# Designing a minibinder against a bacterial endonuclease

Target, an endonuclease (possibly a single domain) from candidate-phyla bacteria: MYYVYILRSGSNNKYYIGYTSDLNQRIKSHNSGRNKSTKVGIPWKVVHNEQFEDKKSAWLREKQIKDYKGGEAFKKLINGGVA

Starting binder, a helical protein of 94 residues: QSFKELARAALKAIPKIKVVLRKLNRVMATIRAVRGDKKLLRRANNRLGDLEDEDDALSDIVNSAMKKMAKIAGGGGRRALRALSRKYARVFEQ

The target site spans strand residues such as Tyr19 and Thr20, loops carrying Ser21, Arg34 and Asn35, and helices presenting Arg26, Lys55, Lys56 and Trp59. The binder's second helix supplies most of the polar contacts, flanked by its first and third. All structures and binding effects here are computed, not measured, and may be mistaken.

Each variant is built on and compared with the incumbent, the best design so far. Changes always refer to binder residues.

## 1. Tyr88Phe

The Tyr88Phe variant is predicted to bind less tightly than the incumbent. Tyr88, in the third helix, only grazes target Trp59. Removing its hydroxyl leaves no reliable binding pose, which so slight a contact does not explain.

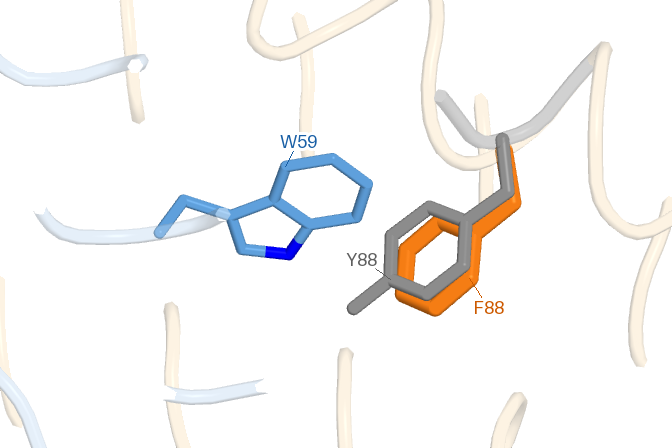
Tyr88Phe overlaid on the incumbent's pose near Trp59, with the old side chain gray, the new one orange and target residues blue. The close-ups each come from a single predicted structure, whose polar contacts are dashed; the text follows the consensus of the predictions, so the two can differ.

## 2. Phe92Leu

Phe92Leu is predicted to weaken binding. Phe92, also in the third helix, rests against target Lys56 and Trp59, while the leucine variant has no dependable pose. A flat ring may cover that surface better than a smaller, branched side chain.

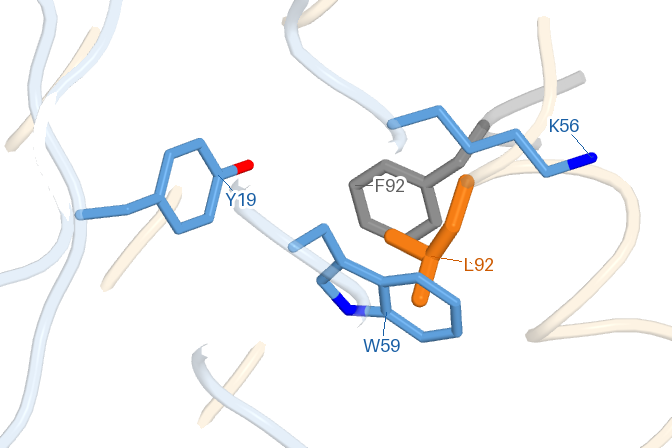
Phe92Leu overlaid on the incumbent's pose, with target Tyr19, Lys56 and Trp59.

## 3. Asp53Gln

The expected consequence of Asp53Gln is weaker binding. Asp53, in the second helix, forms a salt bridge with target Arg26. Glutamine can hydrogen-bond but has no charge, which may be why no convincing pose emerges.

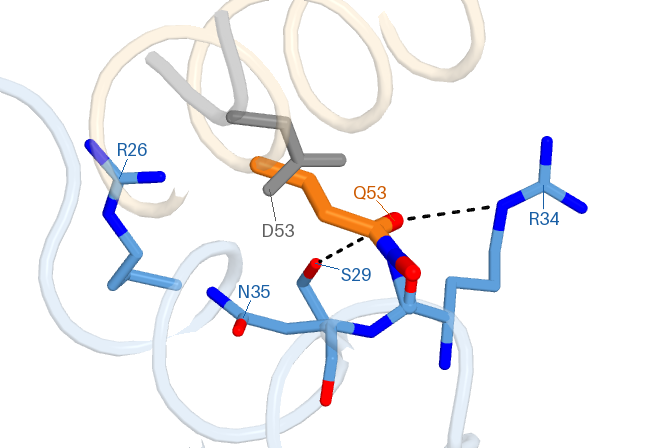
Asp53Gln with target Arg26, Ser29, Arg34 and Asn35.

## 4. Gly49Pro

When Gly49Pro is introduced, modelled binding weakens. Gly49 lightly touches target Arg26, and with proline the placement becomes uncertain. Proline lacks a backbone NH and probably distorts the second helix.

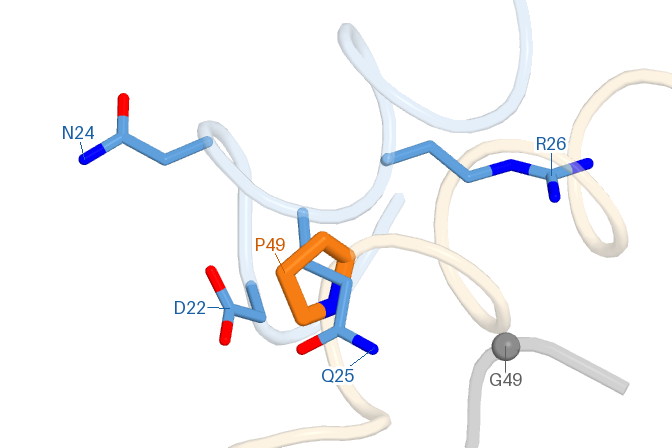
Gly49Pro overlaid on the incumbent's pose, with target Asp22, Asn24, Gln25 and Arg26.

## 5. Glu52Arg

Against the incumbent, Glu52Arg loses on predicted affinity. Glu52, in the second helix, hydrogen-bonds to target Thr20 and Ser21, including the latter's backbone, and lies against Arg26. The variant has no trustworthy pose, plausibly because arginine cannot accept those bonds and brings positive charge beside target Arg26.

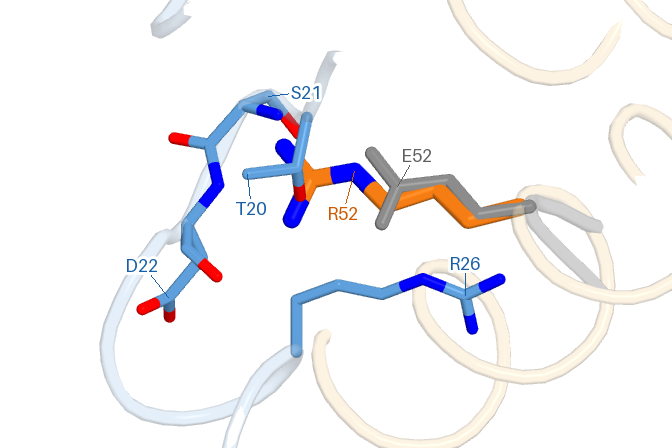
Glu52Arg overlaid on the incumbent's pose, with target Thr20, Ser21, Asp22 and Arg26.

## 6. Leu48Phe

The Leu48Phe variant is expected to bind less tightly than the incumbent. Leu48, in the second helix, just brushes target Ser21. No clear pose forms with phenylalanine, whose ring may be too bulky beside this polar loop.

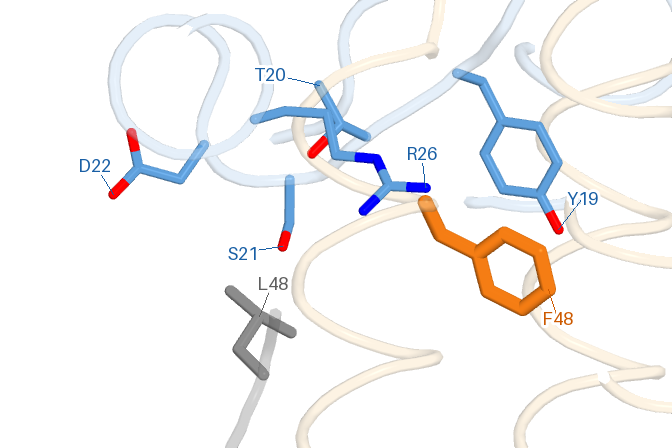
Leu48Phe overlaid on the incumbent's pose, with target Tyr19, Thr20, Ser21, Asp22 and Arg26.

## 7. Asn63Pro

Asn63Pro is computed to weaken binding. Asn63 makes only glancing contact with target Lys66, yet the variant finds no reliable pose. Disruption of the second helix by proline is a likelier cause than the lost contact.

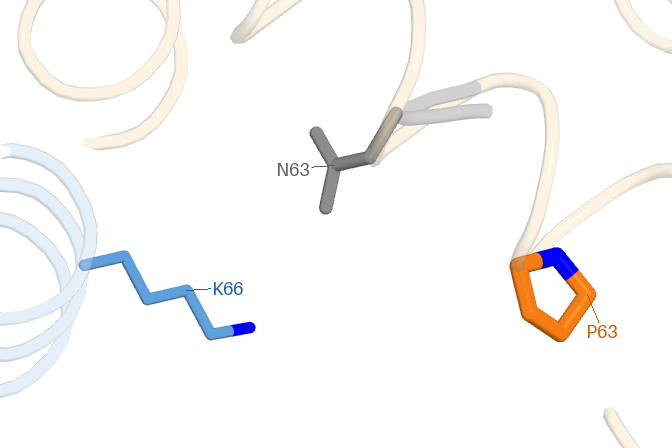
Asn63Pro overlaid on the incumbent's pose, with target Lys66.

## 8. Asp56His

The predicted consequence of Asp56His is roughly preserved binding. Asp56, in the second helix, pairs with target Arg26 and hydrogen-bonds to Asn35. Histidine instead bonds to target Tyr16 and Glu62 and leans on Tyr16, while the binder shifts and its Ala89 leaves target Trp59. Gains and losses seem to cancel, and the incumbent stays.

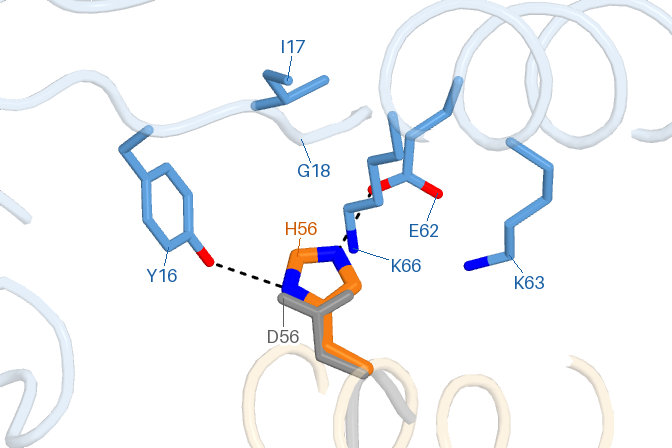
Asp56His with the old binder overlaid on the new pose, near target Tyr16, Glu62 and Lys66.

## 9. Phe92Val

When Phe92Val is introduced, predicted binding weakens. The ring's packing against target Lys56 and Trp59 gives way to an uncertain pose. Valine is probably too short to span them, and it also suits helices poorly.

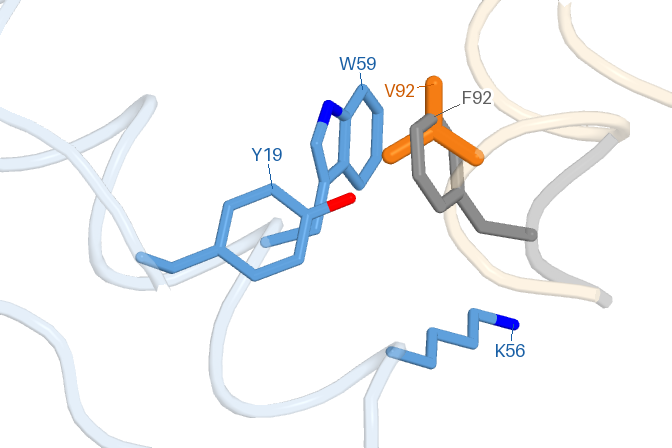
Phe92Val overlaid on the incumbent's pose, with target Tyr19, Lys56 and Trp59.

## 10. Asp55Arg

Against the incumbent, Asp55Arg wins on predicted affinity by a wide margin. Asp55, in the second helix, hydrogen-bonds to target Tyr19. Arginine packs against that tyrosine and bonds to its backbone, while binder Gly49 gains a backbone hydrogen bond to target Arg26. The long side chain's closer fit appears to outweigh having its positive charge near Arg26. This variant becomes the incumbent.

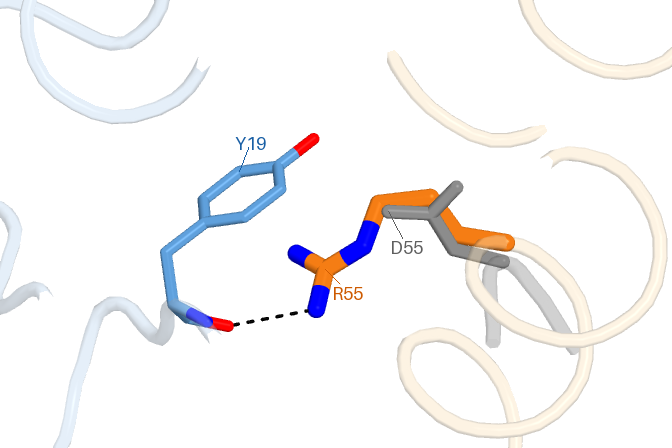
Asp55Arg with target Tyr19.

## 11. Phe92Met

The Phe92Met variant is predicted to bind far less tightly than the new incumbent. Methionine keeps contact with target Trp59 but not Lys56, suggesting that a flexible chain cannot replace the ring. Binder Asn46 gains contact with target Arg34, but binder Leu21 leaves target Lys55 and binder Asp56 approaches the like-charged target Glu62.

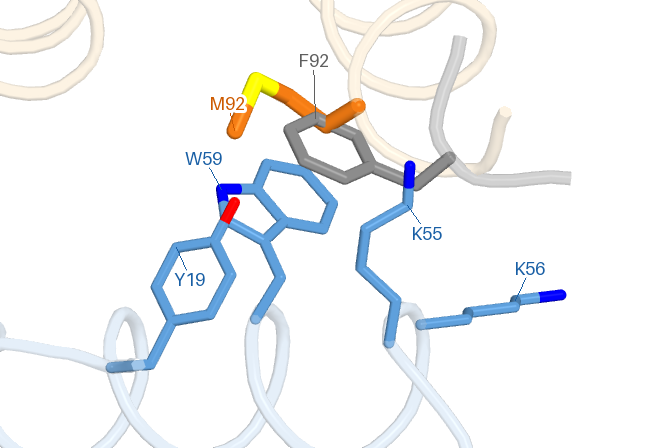
Phe92Met with target Tyr19, Lys55, Lys56 and Trp59.

## 12. Phe92Leu

With Arg55 now in the binder, Phe92Leu is predicted to weaken binding. Leucine reaches both target Lys56 and Trp59, but binder Ala89 loses Trp59, binder Glu52 loses the target Ser21 backbone, and binder Asp56 nears target Glu62. New contacts from binder Asn46 and Asp60 to target Arg34 and Lys66 apparently do not compensate. The ring may help seat the whole binder.

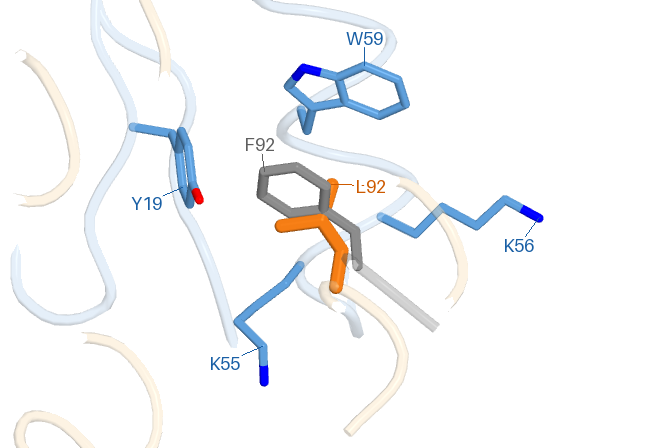
Phe92Leu with target Tyr19, Lys55, Lys56 and Trp59.

## 13. Glu93Arg

The computed consequence of Glu93Arg is much weaker binding. In the incumbent, Glu93 of the third helix lies against target Lys56 and forms a salt bridge with it. Arginine holds no lasting contact and the pose shifts, consistent with attraction turning into repulsion.

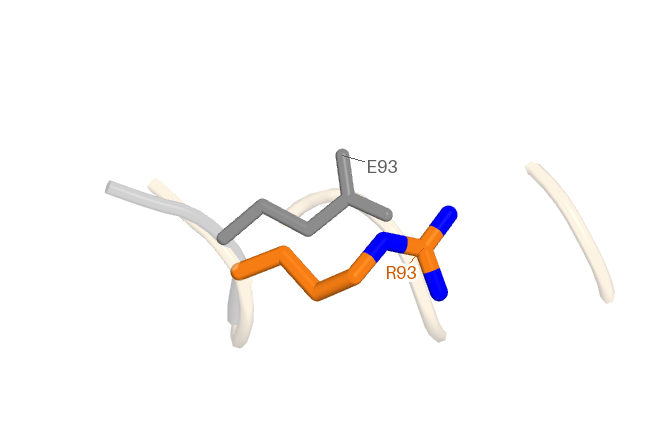
Glu93Arg with the old binder overlaid on the new pose, and no target residue close enough to draw.

## 14. Met28Glu

When Met28Glu is introduced, predicted binding improves greatly. Met28, in the first helix, touches target Tyr2 and Ser21. Glutamate gives up Tyr2 but keeps Ser21 and adds a hydrogen bond to it, and binder Asn25 regains the bond to target Lys55 that it makes in the starting design. An acceptor seems to suit this serine better than a hydrophobic chain. The change is carried forward alongside Asp55Arg.

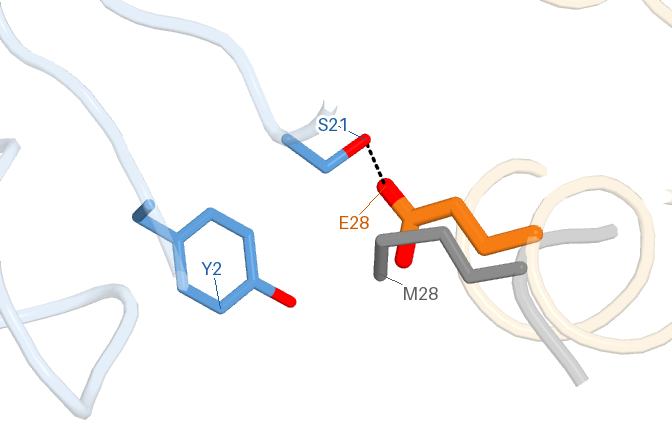
Met28Glu with target Tyr2 and Ser21.

## 15. Asp56His

Against this incumbent, Asp56His loses on predicted affinity. Aspartate here bonds to target Tyr16 and pairs with Arg26, whereas histidine packs against Tyr16 and bonds to Lys66 and the Ile17 backbone. Binder Tyr88 gains a bond to target Trp59, and binder Arg55 trades its hold on the target Tyr19 backbone for a salt bridge with Glu62, away from Arg26. Disturbing Arg55 may explain why a change that is neutral in variant 8 is costly here.

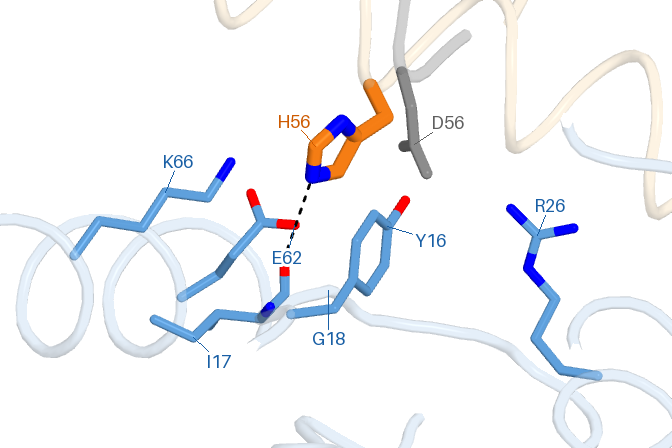
Asp56His with target Tyr16, Ile17, Gly18, Arg26, Glu62 and Lys66.

## 16. Asp53Trp

The Asp53Trp variant is expected to bind far less tightly than the incumbent. Asp53 has a salt bridge to target Arg26 and a hydrogen bond to Asn35. Tryptophan lies against Arg26, His30 and Asn35 but makes neither bond. Together with the glutamine result, this suggests that the position needs negative charge.

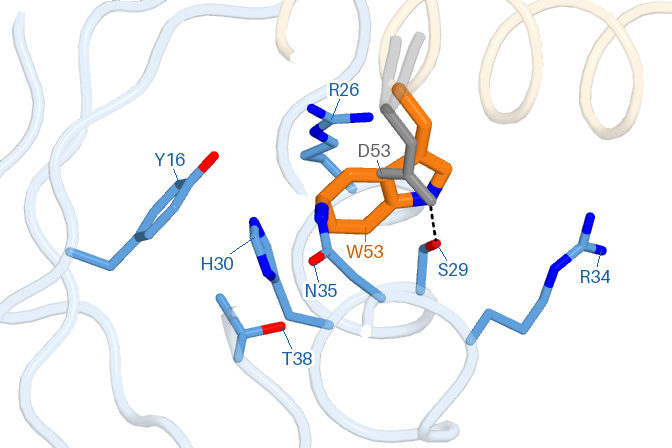
Asp53Trp with target residues including Arg26, His30, Arg34 and Asn35.

## 17. Arg55Glu

Arg55Glu is predicted to weaken binding sharply. Glutamate hydrogen-bonds to target Tyr19, much as the original aspartate does, but loses arginine's packing and backbone bond. Removing the like charge near target Arg26 does not make up for this, so fit against the tyrosine seems to matter more.

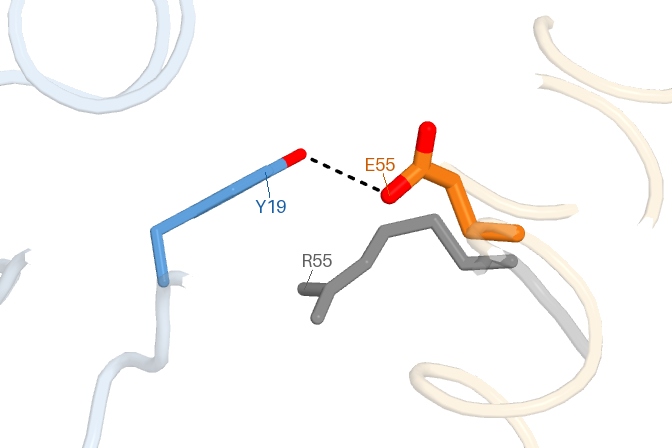
Arg55Glu with target Tyr19.

## 18. Leu48Val

The modelled consequence of Leu48Val is essentially unchanged binding. Leucine only skims target Ser21 and Asp22, and valine has no persistent contact. Binder Asn25 loses its bond to target Lys55, and binder Glu28 and Glu52 lose packing against target Ser21 and Thr20, at no evident cost. Position 48 seems to tolerate a smaller residue better than a larger one. The incumbent stays.

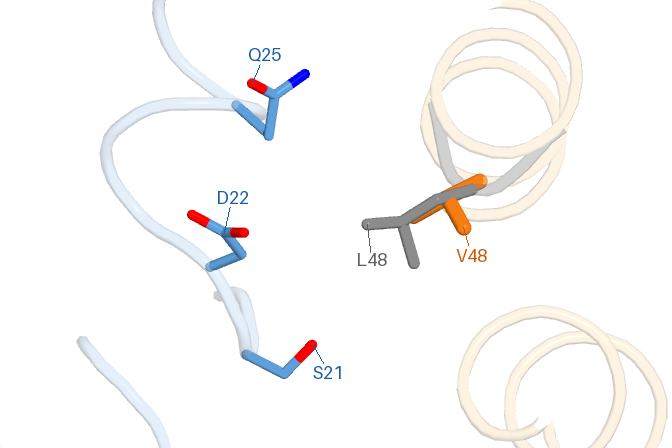
Leu48Val with target Ser21, Asp22 and Gln25.

## 19. Arg55His

When Arg55His is introduced, predicted binding weakens. Histidine packs against target Tyr19 and hydrogen-bonds to it, but lacks arginine's bond to the backbone, perhaps for want of reach. Binder Glu28 gains a salt bridge with target Lys55, while binder Glu52 loses packing against target Thr20.

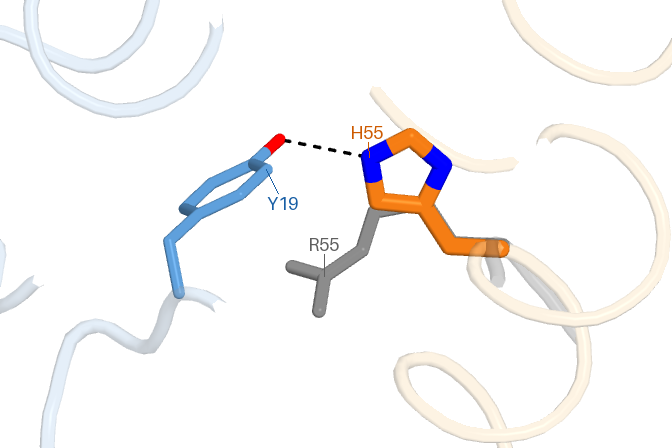
Arg55His with target Tyr19.

## What the predictions favor

The best design is variant 14, carrying Asp55Arg + Met28Glu. It has a confidently modelled interface and is predicted to bind far more tightly than the starting binder.

Final sequence: QSFKELARAALKAIPKIKVVLRKLNRVEATIRAVRGDKKLLRRANNRLGDLEDERDALSDIVNSAMKKMAKIAGGGGRRALRALSRKYARVFEQ

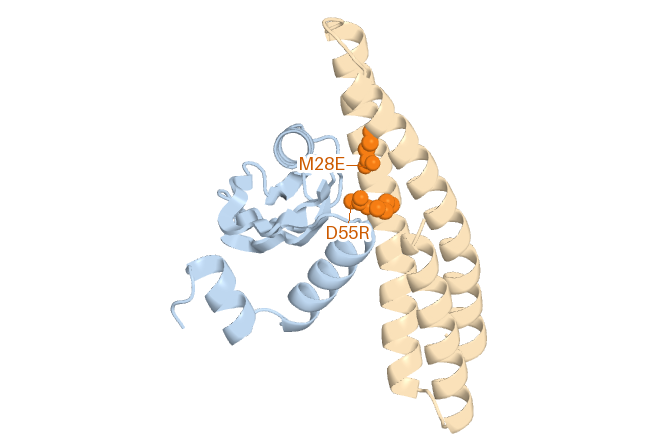
The final complex, with the target pale blue, the binder pale orange and the changed side chains as orange spheres.

The predictions favor acidic side chains facing the target's basic residues: binder Glu52, Asp53 and Asp56 around target Arg26, and binder Glu93 against target Lys56. Binder Asp50 also pairs with target Arg34, though it is untested. Binder position 28 does better with glutamate, which hydrogen-bonds to target Ser21, than with methionine.

Two other positions appear to depend on shape. Binder position 55 favors arginine, which lies along target Tyr19 and reaches its backbone despite the positive charge nearby. Position 92 favors phenylalanine against target Lys56 and Trp59, with binder Tyr88 and Ala89 alongside.

The modelled results argue against reversing the charge at binder positions 52 or 93, neutralizing 53, placing an acid or histidine at 55, or using an aliphatic residue at 92. They also disfavor histidine at 56 in the final design, phenylalanine at 48 or 88, and proline within the second helix.